Designing a minibinder against a putative pre-16S rRNA nuclease

The binder covers a surface made of several strands, the helices beside them and nearby loops, where hydrophobic and polar side chains mingle. The target is a putative pre-16S rRNA nuclease from Gammaproteobacteria, possibly one domain of it. All structures here are modeled, and every effect on binding is an estimate untested by experiment.

Target sequence: MVWRGRPLVTEQPATLLAFDYGEASIGVAVGQTLTCTANPLGCVRVKQHRPQWHLIDQFISTWQPDALVVGVPVHMDGSEQPMTHAARRFMKKLEQRFSLPVHASDERLSTREAQSRLEELNRPHDSDDPIAAQIILEGWLANQGSTP

Starting binder, 75 residues: SRRERIIEAAIEAHKNFQKIMEDLFEKTKKLDDEDGEESYYKRFEIQKEQPKVFKAFTKLIKRLLELLEEEEKNQ

Predicted starting complex, target first:
């Protein structure tokens, strides 16, 4: 028994937005804890390391999420990449701008299925970025324990 | 059983929700080739429909899960 007698999926649904930060664009997806599922939404362009924040504002105002998730690419041995630092900086800017909880989706903790899906996703177009964000959020939701 | 029917209804509701959300996303993908102002507004209009679908599904699933919880308490 890992819970105090209540099913996880029936307690408190939360709406989440997830971001897959990239040098050219940011993938955006939405999900919820009720079904532990996610859906792709769209992209936000990045110009010279600067996201088009008015587009992010629009996603936030439209969806009114309870929390945010950002994919953080870390090598399996724990070593970091330039994108690791960029993703963490983006998380800080999100927290500062929106005053919402921001969670890291550490790719080392994703399921083998989620890792395989991301590897199969060949990203030749910006339209694949929201699908990557969906996979990231699905993996994060799968790893979350219950919170009363 | 009633429990099985509730579960089947939830599965079907989720399947229908996913199809609608996927169809809306595919419409935005067809617009992704352009940075033009017209393309931006078309994507925005489609993106406004997604929260409506999401909210309707969440409400339906929440109700179905409440019924399932009641059914399990009567076991």
């Amino acid at each position: 028994m890992v819970w105090r007698g209540r099913p996880l999926v029936t307690e408190q649904p939360a709406t989440l937005l997830a971001f897959d930060y990239g040098e050219a664009s940011i993938g955006v997806a939405v999900g919820q804890t009720l079904t532990c599922t996610a859906n792709p939404l769209g992209c936000v362009r990045v110009k010279q390391h600067r996201p088009q924040w008015h587009l992010i504002d629009q996603f936030i105002s439209t969806w009114q999420p309870d929390a945010l998730v950002v994919g953080v690419p870390v090598h399996m041995d724990g070593s970091e990449q330039p994108m690791t630092h960029a993703a963490r900086r983006f998380m800080k800017k999100l927290e500062q701008r929106f005053s919402l909880p921001v969670h890291a989706s550490d790719e080392r903790l994703s399921t083998r299925e989620a890792q395989s899906r991301l590897e199969e996703l060949n990203r030749p177009h910006d339209s694949d970025d929201p699908i990557a964000a969906q996979i990231i959020l699905e993996g994060w939701l799968a790893n979350q324990g219950s919170t009363p | 059983s009633r429990r099985e029917r509730i579960i089947e209804a939830a599965i079907e509701a989720h399947k229908n929700f996913q199809k609608i959300m996927e169809d809306l996303f595919e419409k935005t993908k067809k617009l992704d080739d352009e940075d033009g102002e017209e393309s931006y507004y078309k994507r925005f209009e489609i993106q406004k429909e997604q929260p409506k679908v999401f909210k309707a599904f969440t409400k339906l699933i929440k109700r179905l899960l409440e019924l399932l919880e009641e059914e399990e308490k009567n076991q």

The binder meets the target with two helices joined by a loop. Each design adds swaps to the incumbent, the best binder so far. Swaps always refer to the binder.

(1) F25I, D35N and L65I come first. On helix 1, F25 rests against target P40, L41, P130 and I131. Loop residue D35 has no lasting partner, and L65 on helix 2 meets target L34. The prediction flags a large affinity loss. I25 keeps only target L41 and P130, N35 remains unengaged, and I65 moves to target W3 and L8. Isoleucine may be too short to span the ring's hydrophobic patch.

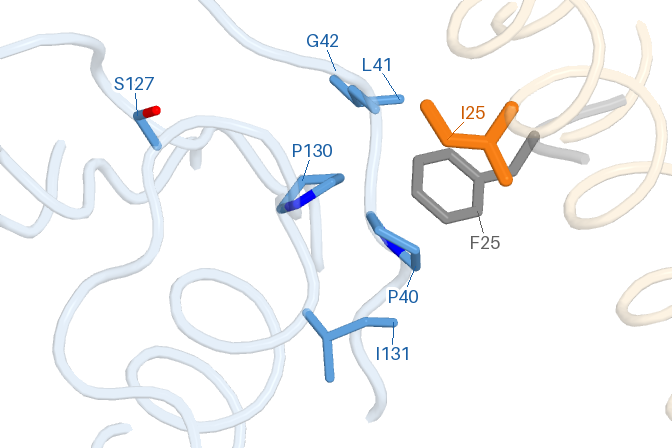
F25I near target P40, L41, P130 and I131, with the old side chain gray, the new one orange and target residues blue. Only one of the repeated predictions is pictured each time, with dashes for its possible hydrogen bonds; some don't hold up in repeat predictions, and the text doesn't count them.

(2) Q18N shortens a side chain hydrogen-bonded to target N39, while T28M and K62L replace residues that graze target L41 and L34, respectively. Predicted binding is equivalent, so the incumbent stays. N18 preserves the bond, M28 remains peripheral, and L62 settles against target P13 and L34 without evident benefit.

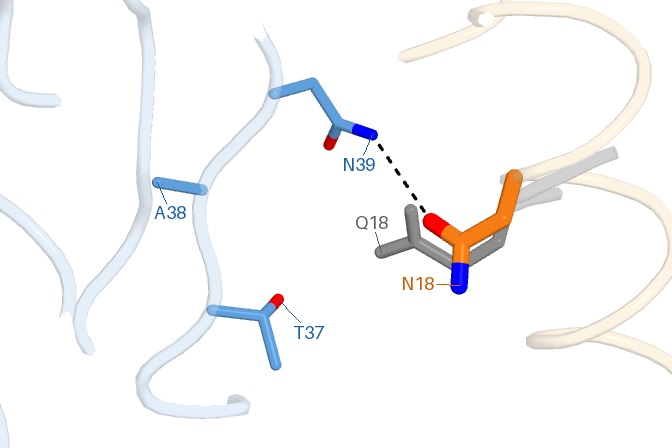
Q18N beside target T37, A38 and N39.

(3) F17I replaces a ring lying against target N39, and K62R alters the lysine near target L34. With these swaps, modeled binding comes out weaker. I17 has no steady partner, R62 reaches target P13, and binder F54 loses target T15. The lost packing is a plausible cause.

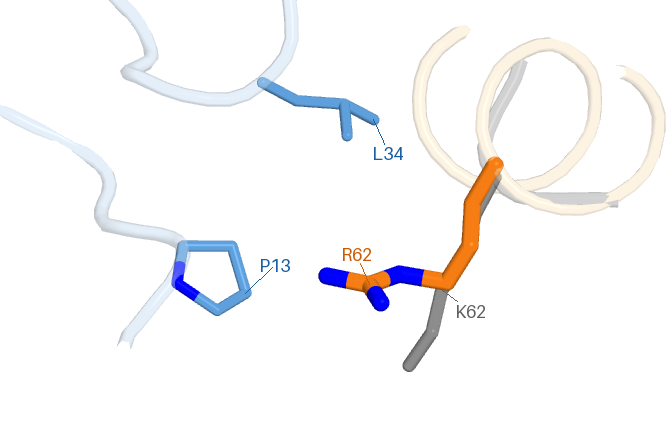
K62R beside target P13 and L34.

(4) F44Y, Q50G and F57E change helix 2 residues that contact target Q58, W63 and T35, respectively. This is predicted to be a better binder and becomes the incumbent. E57 hydrogen-bonds to target Q32, while Y44 and G50 make only glancing contacts. Binder M21 gains target W63, and binder Y40 gains target H54 and a backbone hydrogen bond with target Q58. The new bonds and a closer fit may both help, but no swap can be credited alone.

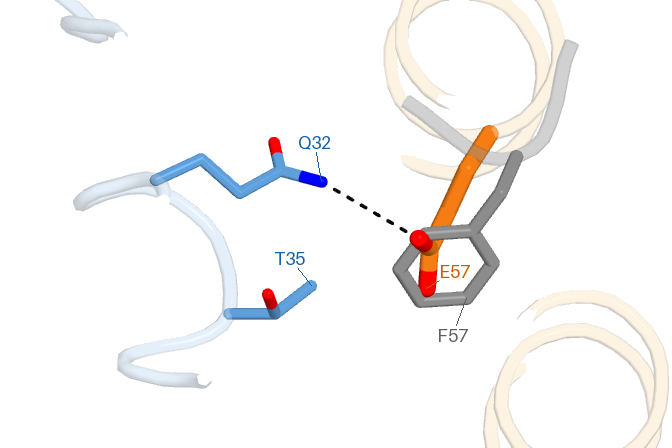
F57E beside target Q32 and T35.

(5) Q47E charges a residue resting on target F59, and F54W enlarges a ring nestled among target T15, V30, G31, Q32 and W63. The binder ends up binding worse in the model. E47 only skims the surface, W54 loses target T15, and binder Y40 loses its backbone bond. A charge beside an aromatic ring, extra bulk, or both may disturb the fit.

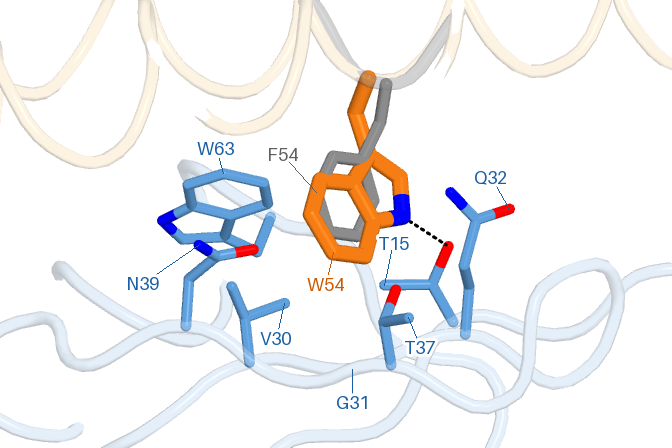
F54W among target T15, V30, G31, Q32 and W63.

(6) T28D and Y44E put acids where the binder brushes target L41 and G42, and target Q58 and T62, respectively. The model flags an affinity loss. D28 stays marginal, E44 loses contact, and binder Y40 gives up target H54, L55 and its backbone bond. The ring at 44 may have helped seat this end of helix 2.

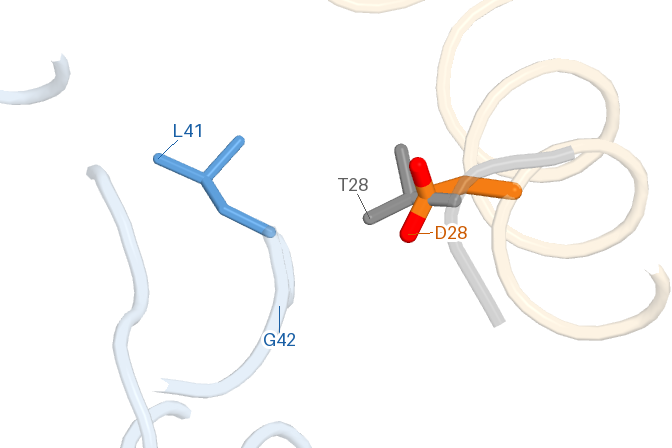
T28D beside target L41 and G42.

(7) Q47K puts a positive charge in place of the glutamine on target F59, paired with F54W in the site by target W63. Predicted binding is worse. W54 keeps the old ring's partners and hydrogen-bonds to target T15, but K47 disengages, the binder shifts, and its Y40 loses target H54 and Q58. Both charges at 47 came with tryptophan at 54, so their effects cannot be separated.

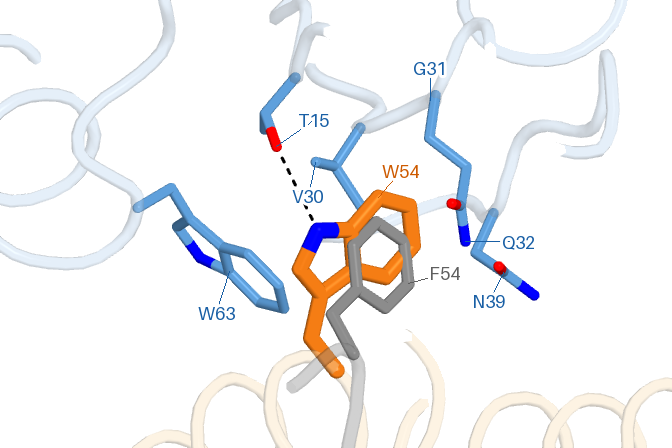
F54W with target T15, V30, G31, Q32, N39 and W63.

(8) Y44L, Q47P and L65Q alter helix 2 where it brushes target Q58 and T62, rests on F59 and grazes L34. Modeled binding comes out much weaker. L44 lies against target Q58, P47 only skims target W63, and Q65 meets target W3 as the binder shifts. Proline is the natural suspect, since it cannot donate the backbone hydrogen bond a helix needs.

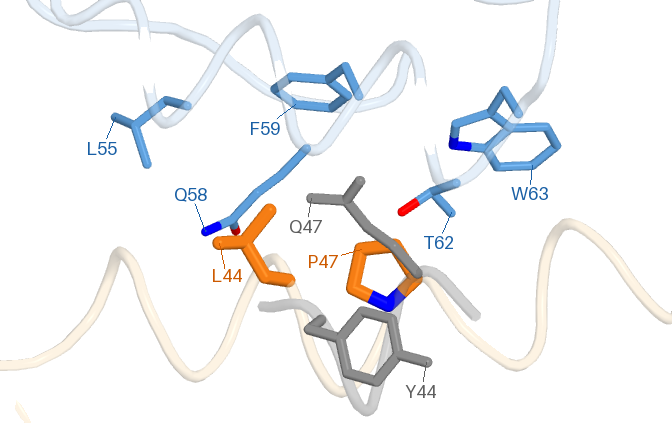
Q47P and Y44L near target L55, Q58, F59, T62 and W63.

(9) D33G changes a loop residue just touching target R45, while Q47L and K62E replace contacts with target F59 and P13. The design is predicted to be on par with the incumbent and is not kept. L47 fits against target Q58 and F59, while G33 and E62 stay peripheral. Position 47 appears to accept a neutral side chain of similar size.

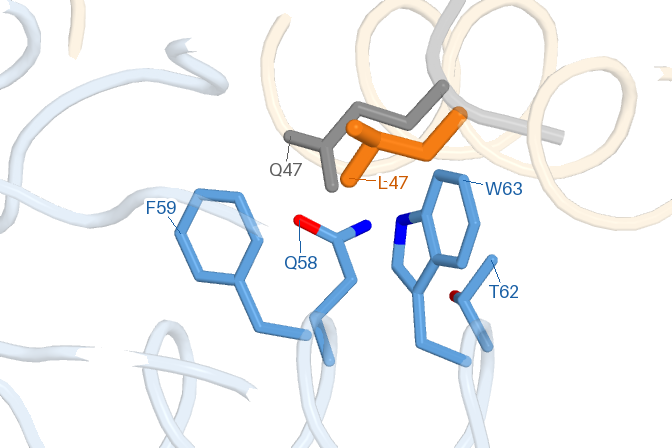
Q47L beside target Q58, F59, T62 and W63.

(10) Q18M replaces a glutamine now only grazing target T37, A38 and N39, and F54L removes the ring by target W63. The binder is expected to bind about as well as before, so neither is kept. M18 leans on target N39, and L54 holds target Q32 and W63 while releasing T15, V30 and G31. Hydrophobic contact with that pair may suffice.

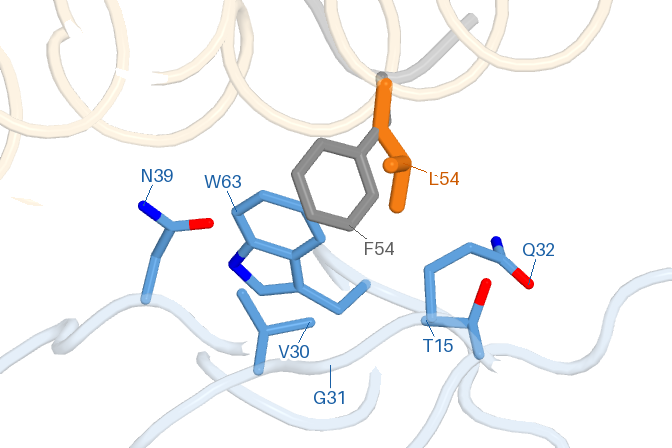
F54L among target T15, V30, G31, Q32 and W63.

(11) M21N changes the methionine against target N39 and W63, and F25M the ring on the patch around target P130. The prediction flags an affinity loss. N21 trades its packing for a hydrogen bond to the backbone of target P40, M25 misses target I131, and binder F54 loses target V30 and G31. The bond probably cannot repay the lost hydrophobic cover.

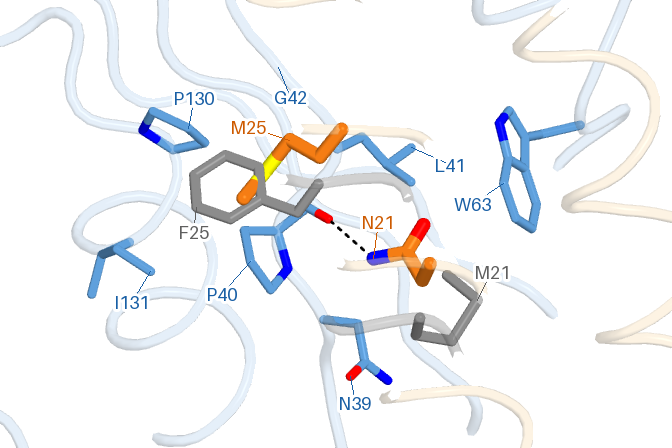
F25M and M21N near target N39, P40, L41, W63, P130 and I131.

(12) D32Q neutralizes an acid just touching target R45, and G50F adds a ring where glycine skims target W63. Predicted binding is far worse. Q32 on the binder grazes target G42 and C43. F50 contacts target L41 and W63, but binder F25 loses target I131 and binder Y40 its backbone bond. The ring may wedge the surfaces apart, and the lost charge could also matter.

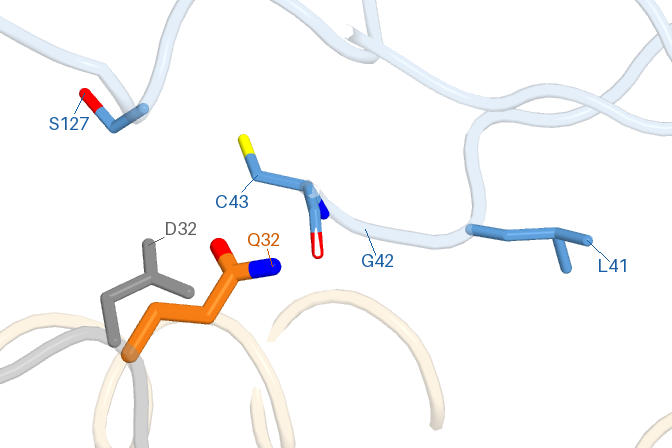
D32Q beside target L41, G42 and C43.

(13) Q18W and Y44T change residues lightly touching target N39 and Q58, respectively. T58L replaces a threonine that hydrogen-bonds to target Q32 and rests on target L34. Modeled binding comes out much weaker. W18 lies on target A38 and N39, and T44 bonds to target Q58, but binder Y40 loses its backbone bond. L58 still touches target Q32 but lacks a hydroxyl, which may leave that amide short of a partner.

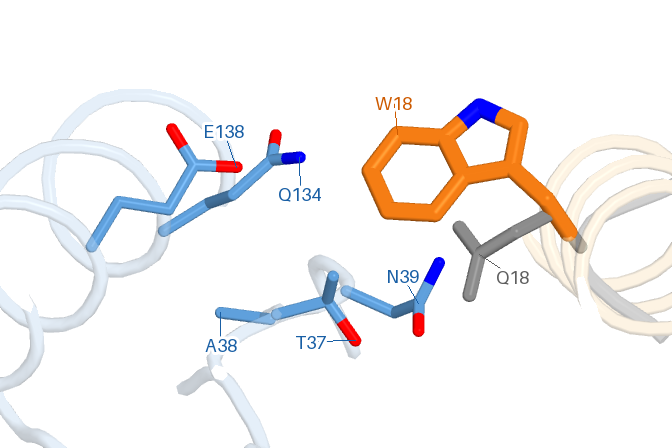
Q18W near target T37, A38 and N39.

(14) D35E lengthens the unengaged loop acid, and P51A replaces a helix 2 proline against target T62 and W63. This is predicted to be a better binder and becomes the incumbent. E35 forms a salt bridge with target K47, A51 keeps proline's partners, and binder Q47 gains target T62. Glutamate's reach and alanine's preference for helices may both contribute.

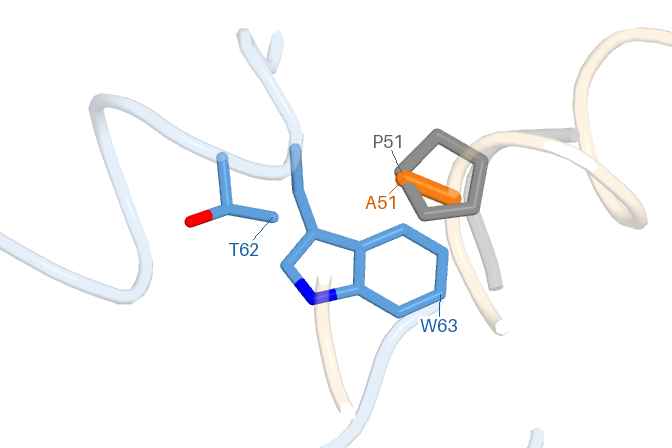
P51A beside target T62 and W63.

(15) F17Y changes a ring grazing target N39, F25W enlarges the one on the hydrophobic patch, and T58L replaces the threonine on target P13 and Q32. The binder ends up binding far worse in the model. Y17 bonds to target N39 and W25 adds target S127, yet the hydrogen bonds from binder positions 18 and 58 disappear, along with the E35 salt bridge. Added bulk seemingly cannot offset those polar losses.

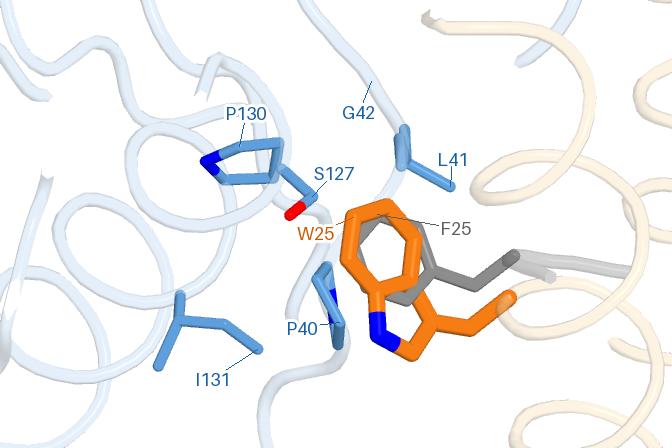
F25W among target P40, L41, S127, P130 and I131.

(16) T28A trims a residue brushing target L41 and G42, while Y44L and F54L remove the rings on target Q58 and by target W63. The prediction flags no real change, so the incumbent stays. A28 remains peripheral, L44 keeps target Q58, and L54 holds target Q32 and W63. Leucine seems adequate at both sites, which points to Q47P or L65Q as the trouble in design 8.

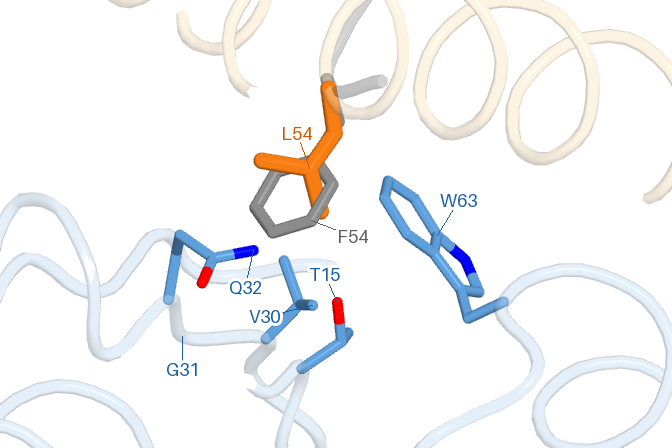
F54L beside target T15, V30, G31, Q32 and W63.

The overall best is design 14, carrying F44Y, Q50G, F57E, D35E and P51A. It is predicted to bind far better than the start, with a confidently modeled interface.

Final binder: SRRERIIEAAIEAHKNFQKIMEDLFEKTKKLDDEEGEESYYKRYEIQKEGAKVFKAETKLIKRLLELLEEEEKNQ

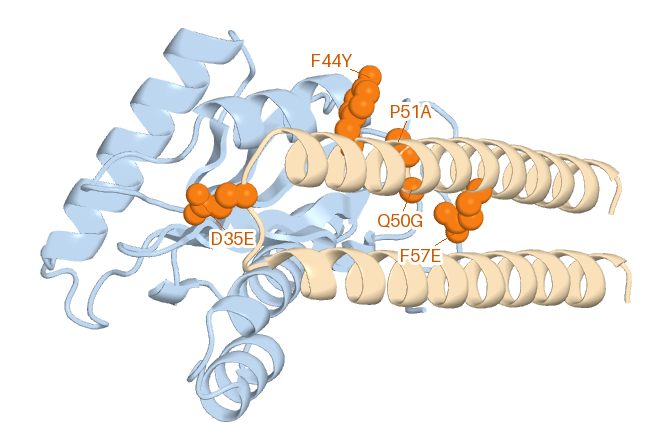
The final complex, with the target pale blue, the binder pale orange and side chains that differ from the start as orange spheres.

Because swaps came in groups, advice on single positions is inference. The predictions favor hydrophobic cover at the center: binder F25 on target P40, L41, P130 and I131, binder M21 on target N39 and W63, and phenylalanine or leucine at 54 against target Q32 and W63. Beside target W63, they favor small residues at binder positions 50 and 51. Along the target helix bearing Q58 and F59, they favor keeping binder Y40 seated, with tyrosine or leucine at 44 and glutamine or leucine at 47.

Around that center, the favored binder offers threonine at 58 to hydrogen-bond with target Q32, and loop acids at 33 and 35 to meet target R45 and K47, though the acid at 33 appears optional. Positions 18, 28 and 62 tolerate some variation. The predictions argue against replacing F25, putting charge or proline at 47, adding large rings at 18, 50 or 54, and trading the hydroxyl at 58 for leucine.